Researcher: The binder covers a patch of helix, strand and loop on the Activator of Hsp90 ATPase homologue 1/2-like C-terminal domain-containing protein. The target sequence is: MNQKTKIKRNLEDKSITVSREFKAPLELVWRAYTEEEFLNQWWGPSPWRVETKSMDFREGGYWHYAMVGPENQRHWARMNYIKINKHKKFDMEDLFCDETGNIDGKLPTSKGEAIFTKTESGTNVDFKLKYPTQEALNQIIEMGFEQGISQCSDQLEVLLSKLVK

The starting 90-residue minibinder is: MRKKSKAEEAIEEMRRIMEELEKSPEARKKFLRNSGFLGFYGGVDYLKLLQDIKDDPSYSEEEKKELSKRLRRVKRKFIREFFKLKKEDQ

Backbone model:
Amino acid sequence: MNQKTKIKRNLEDKSITVSREFKAPLELVWRAYTEEEFLNQWWGPSPWRVETKSMDFREGGYWHYAMVGPENQRHWARMNYIKINKHKKFDMEDLFCDETGNIDGKLPTSKGEAIFTKTESGTNVDFKLKYPTQEALNQIIEMGFEQGISQCSDQLEVLLSKLVK
Amino acid sequence: MRKKSKAEEAIEEMRRIMEELEKSPEARKKFLRNSGFLGFYGGVDYLKLLQDIKDDPSYSEEEKKELSKRLRRVKRKFIREFFKLKKEDQ
């Protein structure tokens, strides 16, 4: 696993926290997590990519997108935004869905948050997802979530390095 | 006689691919460069396989438990071996 991305499981809390420092200004890192133009470039672990169907980044809004594979396989997901403190934190629900946005109630759901902190050399992001049961957390780990988000974080680092040059 | 389920086919394919990656340096390099781990029963596809087992009326409850256990075991091994091979090829 990449040593720059730190992943902490909390089994009592049923959560995963992904922490990563990026060498970029906080406002740019915030945009990278909250704008489809950026998310489409990094949120999918290569050779998979993200295609946004629609996004309305506001409290009560959402991000509806597909993870698209190299043979055009499509797996739909939705992030529902709950509370937003611009340039500090947003809370959300993370959900699997279909193309029309209908939630797949048989798959794990989570509540989560992303916290943005200015550091001496850039911006730290703490991305936490909390699951309702231990079984759900275990399934997310088993599917390879930790490996996927770590790869995506490396892709974001590359994207940001090009933008700050 | 009975047609293999999607989960049984996935288990066999995961094992076959792990064997090929261990034996073939060229297959390993191509896989690491081009596929990524999502293209190999990763991510939500794994969750759907688990759900398919639960929803399949042709299995008894005991068969569902056993097949789910097999799938979890093979997937855990695959994740471990994938990243072991990725590290060795760097």
């Amino acid at each position: 696993m990449n040593q720059k991305t730190k992943i902490k499981r909390n089994l009592e809390d049923k959560s995963i926290t992904v922490s990563r420092e990026f060498k970029a200004p906080l406002e740019l890192v915030w945009r990278a997590y909250t704008e489809e133009e950026f998310l489409n470039q990094w949120w999918g672990p290569s050779p998979w990519r993200v295609e946004t169907k629609s996004m309305d980044f506001r409290e009560g809004g959402y991000w509806h997108y597909a993870m698209v594979g190299p043979e055009n396989q499509r797996h739909w997901a939705r992030m529902n935004y709950i509370k937003i403190n611009k340039h500090k934190k947003f809370d959300m629900e993370d959900l699997f869905c279909d193309e029309t946005g209908n939630i797949d109630g048989k798959l794990p759901t989570s509540k989560g948050e992303a916290i943005f902190t200015k550091t001496e050399s850039g911006t730290n992001v703490d991305f936490k997802l909390k699951y309702p049961t231990q079984e759900a957390l275990n399934q997310i780990i088993e599917m390879g979530f930790e490996q996927g988000i770590s790869q995506c974080s490396d892709q974001l680092e590359v994207l940001l390095s090009k933008l700050v040059k | 006689m009975r047609k293999k389920s999607k989960a049984e086919e996935a288990i066999e394919e995961m094992r076959r691919i792990m064997e090929e990656l261990e034996k073939s340096p060229e297959a390993r390099k191509k896989f690491l460069r081009n596929s990524g781990f999502l293209g190999f029963y990763g991510g939500v596809d794994y969750l759907k396989l688990l759900q398919d087992i639960k929803d399949d009326p042709s299995y008894s409850e005991e068969e569902k438990k056993e097949l789910s256990k097999r799938l979890r075991r093979v997937k855990r091994k695959f994740i471990r071996e994938f990243f072991k091979l990725k590290k060795e090829d760097q």

What holds them together?

Modeller: Mainly the binder's third and fourth helices. Its Leu47 rests against target Phe96, Pro108, Gln139 and Met143, while its Tyr46 and Arg72 make polar contacts with target Glu142. Every structure and outcome here is computed, and none is confirmed by experiment.

Researcher: What happens with Asn34Phe, Ser35Gly, Gly43Met and Tyr46Lys in the binder?

Modeller: The mutant scores far below the start, with no reliable pose. Binder Tyr46 had hydrogen-bonded to target Glu142 and lain against Met143, whereas the other three only grazed the target. Losing that ring may matter, but the swaps cannot be separated.

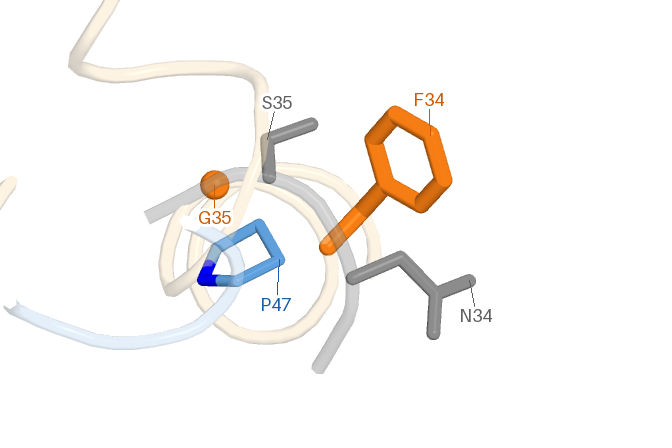
Asn34Phe and Ser35Gly near target Pro47, overlaid on the earlier pose, with old side chains gray, new ones orange and target residues blue. The close-ups each come from a single predicted structure, whose polar contacts are dashed; some don't hold up in repeat predictions, and the text doesn't count them.

Researcher: And Asn34Arg, Phe37Gly, Tyr41Lys and Lys48Arg?

Modeller: Predicted affinity rises, making this the current lead. Binder Arg34 forms a salt bridge with target Glu71. Lys41, replacing a tyrosine with no steady contact, bridges to target Asp94 and lies along Met67 and Phe96. Binder position 37 gives up target Gln147, and position 48 trades target His75 for Leu107. The pose shifts, bringing binder Phe40 against target Trp43, Pro45 and Met67. The new charge pairs plausibly help, though no swap is isolated.

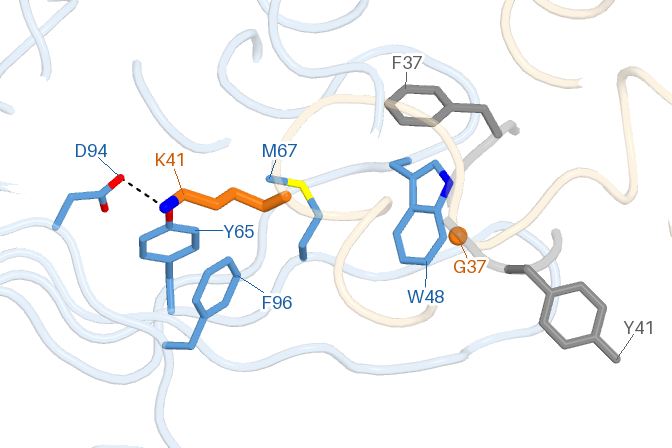
Tyr41Lys and Phe37Gly with target Trp48, Met67, Asp94 and Phe96, the old binder overlaid on the new pose.

Researcher: What about Ser35Tyr, Asp45Gly, Tyr46Phe and Gln51Ala?

Modeller: That scores far below the current lead, and its placement is uncertain. The swaps remove the binder groups that hydrogen-bonded to target His75 and Glu142, from positions 45 and 46 respectively. Glycine could also loosen the third helix.

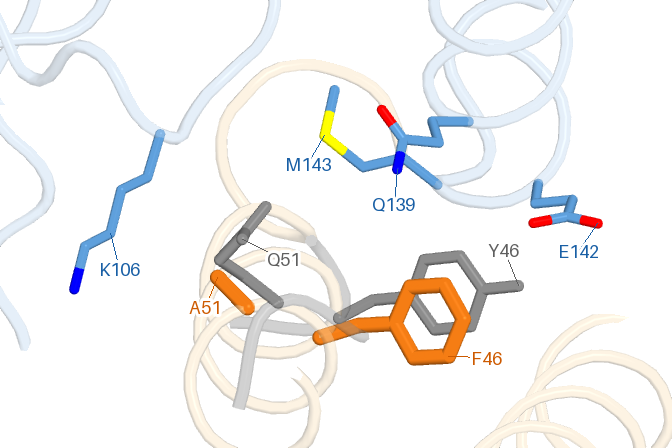
Tyr46Phe and Gln51Ala with target Lys106, Gln139, Glu142 and Met143.

Researcher: Leu38Phe, Lys41Arg, Gln51Met and Lys75Val?

Modeller: Predicted affinity falls. Binder Arg41 keeps the charge but loses the salt bridge to target Asp94 and the packing on Met67 and Phe96, suggesting that shape matters here too. Binder Val75 also loses target Met143, while Met51 keeps target Lys106 and Phe38 makes little contact.

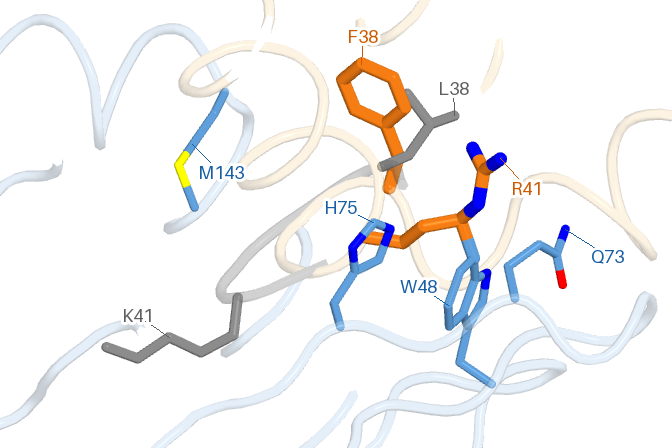
Lys41Arg and Leu38Phe with target Trp48, His75 and Met143, the old binder overlaid on the new pose.

Researcher: How do Gly43Ile, Asp45Glu, Ile79Gln and Lys86Leu fare?

Modeller: They score far below the current lead, without a dependable pose. In the fourth helix, Ile79 had covered target Gly144 and Gln147, and Lys86 had hydrogen-bonded to the backbone of target Ser46, which leucine's side chain cannot do. Isoleucine at binder position 43 might also crowd target Met143.

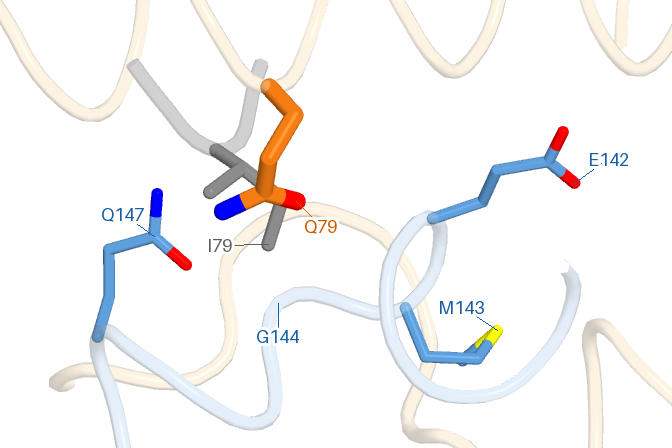
Ile79Gln with target Glu142, Met143, Gly144 and Gln147.

Researcher: Take Gly36Gln, Lys41Val, Leu47Glu and Arg72Lys.

Modeller: Predicted affinity falls sharply, and no convincing pose emerges. Binder Val41 cannot pair with target Asp94, and Glu47 puts a charge where leucine met a largely nonpolar surface. Either could be costly.

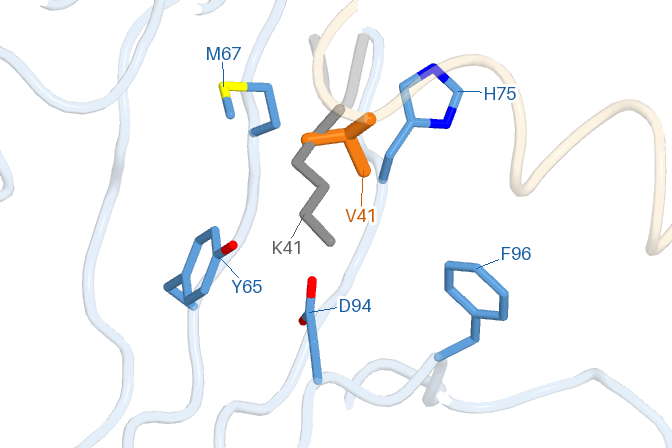
Lys41Val with target Tyr65, Met67, Asp94 and Phe96.

Researcher: And Gly39Gln, Lys54Gln, Asp55Lys and Lys75Asp?

Modeller: The mutant lands far below the current lead, again with no trustworthy pose. Binder Asp55 had paired with target Lys106, so lysine there may be repelled. Binder Asp75 also brings a short acidic group to where lysine lay on target Met143.

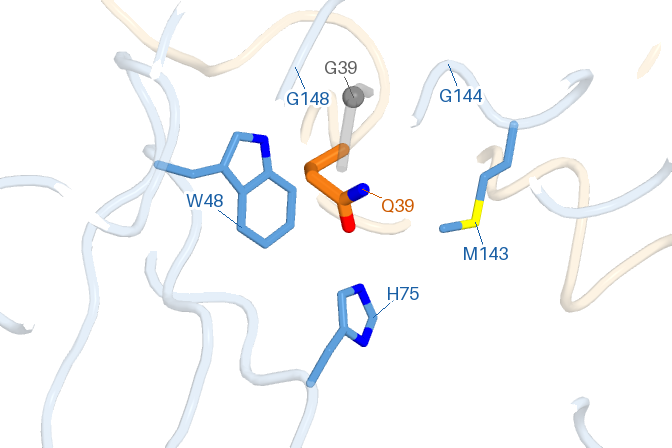
Gly39Gln near target Met143, Gly144 and Gly148, overlaid on the earlier pose.

Researcher: What do Gly37Phe, Gly39Leu, Phe40Gly and Lys86Leu do?

Modeller: Predicted affinity falls a long way. Binder Phe40, in a loop, had filled a hydrophobic pocket lined by target Trp43, Pro45, Met67, Phe145, Gly148, Ile149 and Cys152. Glycine leaves it empty, and the added bulk at binder positions 37 and 39 only brushes the target. That vacancy is a likely cause, though Leu86 also loses the bond to target Ser46.

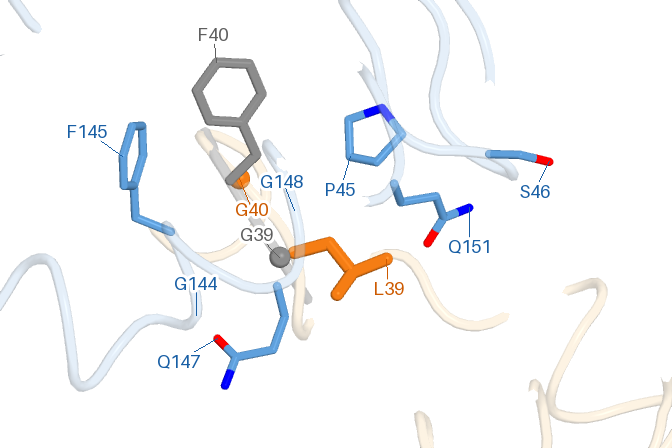
Phe40Gly and Gly39Leu with target Pro45, Gly144, Phe145 and Gly148.

Researcher: Phe40Trp alone?

Modeller: It scores about level with the current lead, which stays. Tryptophan keeps most of the pocket but loses target Gly148 and Cys152, and binder Asp45 loses its bond to target His75. The larger ring seems tolerated without adding anything.

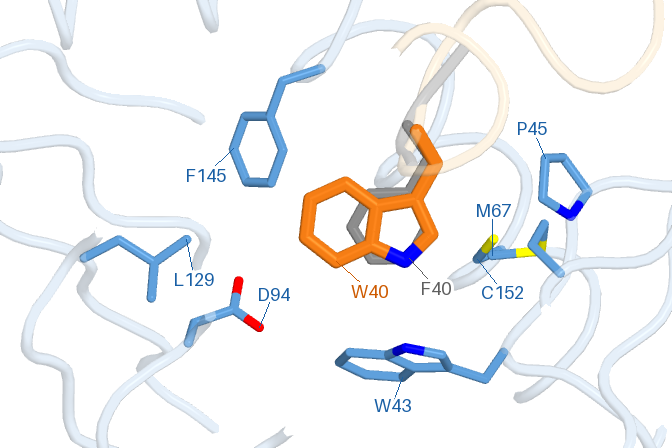
Phe40Trp with target Trp43, Pro45, Met67, Phe145 and Cys152.

Researcher: Lys86Glu alone?

Modeller: Predicted affinity falls. Glutamate loses the hydrogen bond to the backbone of target Ser46 and hardly reaches Gln151, while binder Phe40 loses target Cys152. Lysine can donate to a backbone carbonyl and glutamate cannot, which may explain the drop.

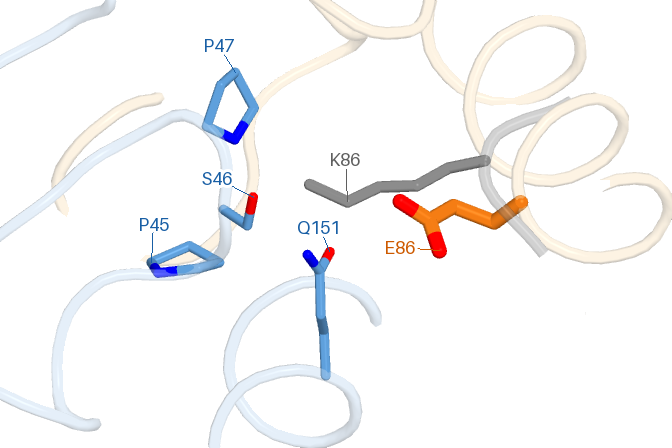
Lys86Glu with target Pro45, Ser46, Pro47 and Gln151.

Researcher: How about Phe40Met, Val44Ser, Gln51Ala and Lys75Phe?

Modeller: This mutant scores above the current lead and replaces it. Flexible Met40 keeps all of phenylalanine's pocket contacts, and Ser44 hydrogen-bonds to target His75 as binder Asp45 lets go. Binder Ala51 and Phe75 still meet target Lys106 and Met143, respectively. Binder Arg33 gains target Trp48 and Pro70, and binder Lys41 adds target Tyr65. The credit belongs to the set.

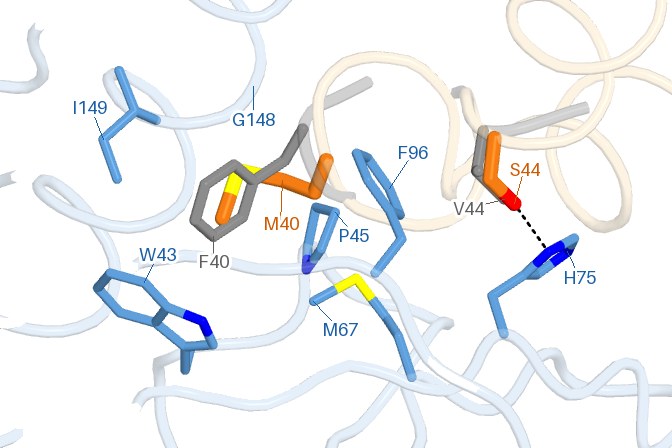
Phe40Met and Val44Ser with target Trp43, Met67, His75, Phe96 and Ile149.

Researcher: Tyr46Leu, Leu50Asn, Arg72Lys and Lys86Ser?

Modeller: Predicted affinity falls steeply. Binder Lys72 keeps the bridge to target Glu142, and Ser86 hydrogen-bonds to target Ser46 and Gln151. However, Leu46 cannot hydrogen-bond to Glu142, Asn50 pulls back from target Gln139, and binder Asp55 loses its bridge to target Lys106. Those third-helix losses look like the likelier cause.

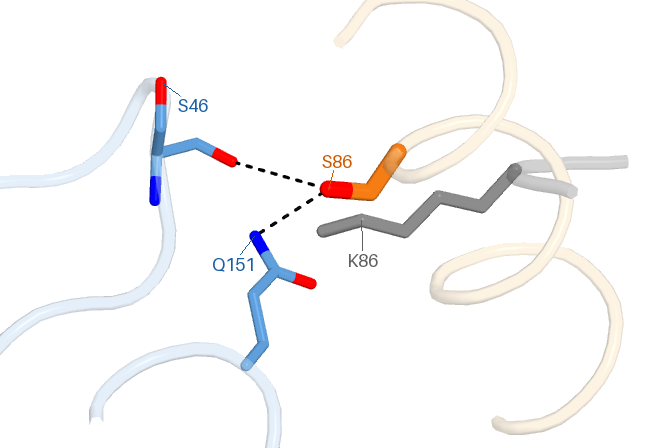
Lys86Ser with target Ser46 and Gln151.

Researcher: What does Asp45Pro do?

Modeller: Predicted affinity rises, and this becomes the current lead. The aspartate was by now only grazing target His75, whereas proline's ring sits against it. Proline also suits the first turn of a helix, so it may steady the binder's third helix.

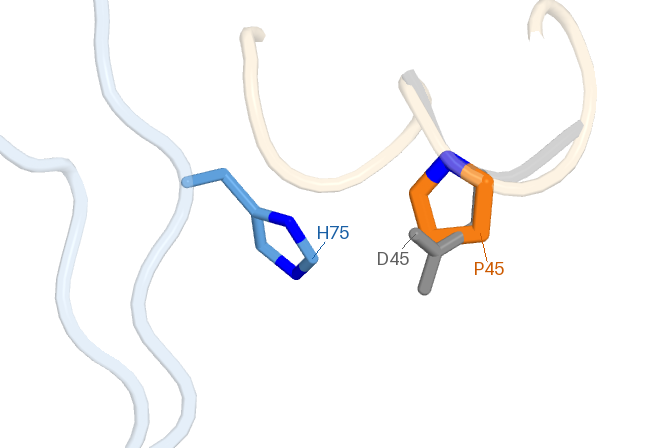
Asp45Pro with target His75.

Researcher: And Ile79Lys?

Modeller: Predicted affinity is essentially unchanged, so isoleucine stays. Lysine exchanges packing on target Met143 for contact with Glu142, including a hydrogen bond to its backbone, apparently an even trade.

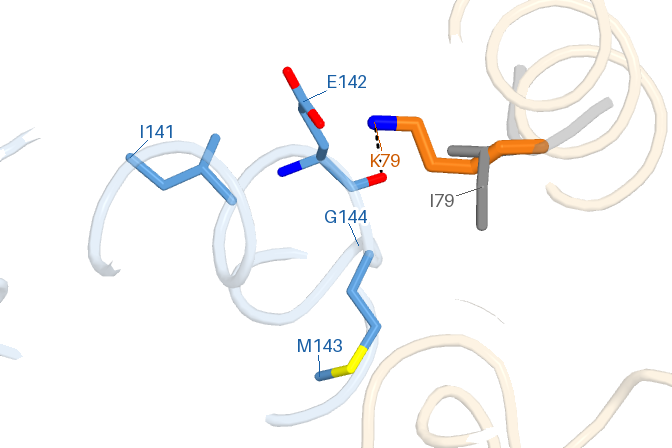
Ile79Lys with target Glu142, Met143 and Gly144.

Researcher: Tyr46Gly, Leu47Phe, Leu50Phe and Phe83Ile?

Modeller: Together they score far below the current lead. Both new phenylalanines make contact, but binder Gly46 loses target Glu142 and Ile83 scarcely reaches target Gln147. Binder Lys41 also leaves target Tyr65 and Met67, hinting that the fit is disturbed more widely.

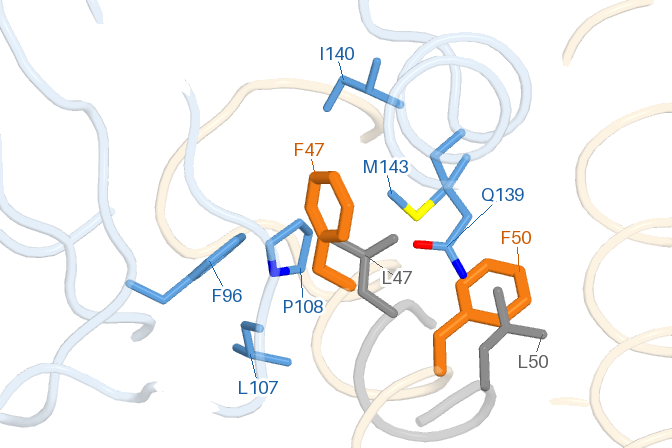
Leu47Phe and Leu50Phe with target Phe96, Pro108, Gln139, Ile140 and Met143.

Researcher: What about Met18Leu, in the binder's first helix?

Modeller: Predicted affinity falls heavily. Neither side chain steadily touches the target, so direct contacts don't explain it. Binder Arg33 leaves target Trp48 and Pro70, and Arg34 loses packing on target Glu71, while new backbone hydrogen bonds appear. Altered packing within the binder is one possibility.

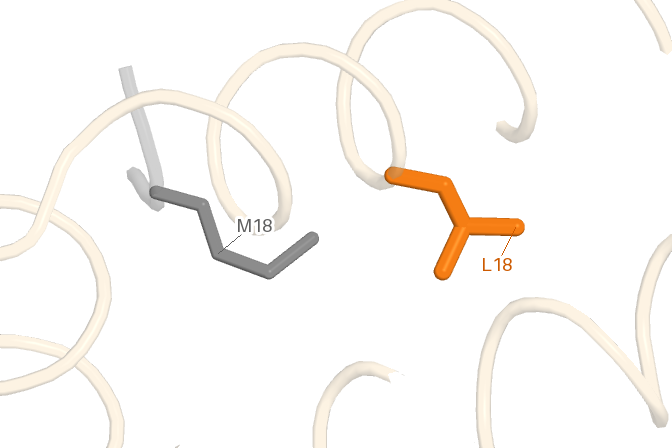
Met18Leu, with the old binder overlaid on the new pose and no target residue close enough to draw.

Researcher: Which design comes out best?

Modeller: The Asp45Pro mutant, which also carries Asn34Arg, Phe37Gly, Phe40Met, Tyr41Lys, Val44Ser, Lys48Arg, Gln51Ala and Lys75Phe. It scores far above the start, with a confidently predicted interface. Its sequence is: MRKKSKAEEAIEEMRRIMEELEKSPEARKKFLRRSGGLGMKGGSPYLRLLADIKDDPSYSEEEKKELSKRLRRVFRKFIREFFKLKKEDQ

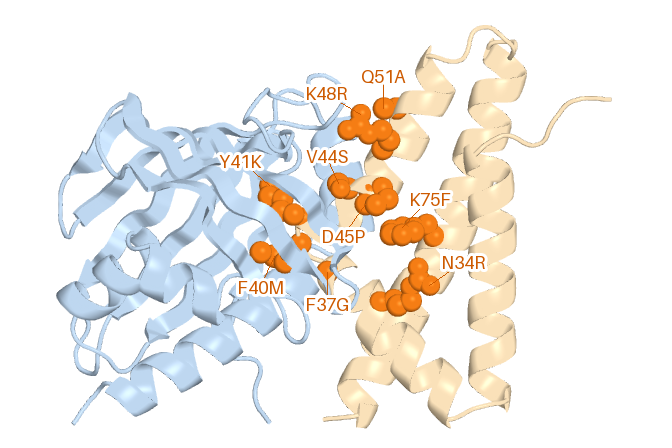
The final complex, with the target pale blue, the binder pale orange and side chains that differ from the start as orange spheres.

Researcher: So what does this target want from a binder?

Modeller: The predictions favor a sizeable hydrophobic residue at binder position 40, such as methionine or phenylalanine, in the pocket around target Trp43 and Phe145. Beside it, they favor Lys41 reaching target Asp94, Ser44 and Pro45 at target His75, and Leu47 on target Phe96 and Met143. Binder Leu50, Phe75 and Phe83 extend the packing along the target's helical face.

Around that core, they favor polar partners: binder Arg34 for target Glu71, Arg48 for Asp104, Asp55 for Lys106, Tyr46 and Arg72 for Glu142, and Lys86 for Ser46 and Gln151.

The clearest swaps to avoid are Lys86Glu and Met18Leu, each unfavorable alone. Emptying the pocket, replacing binder Tyr46 or Lys41, and enlarging binder Gly39 or Gly43 also accompany falls in predicted affinity, though only ever alongside other swaps.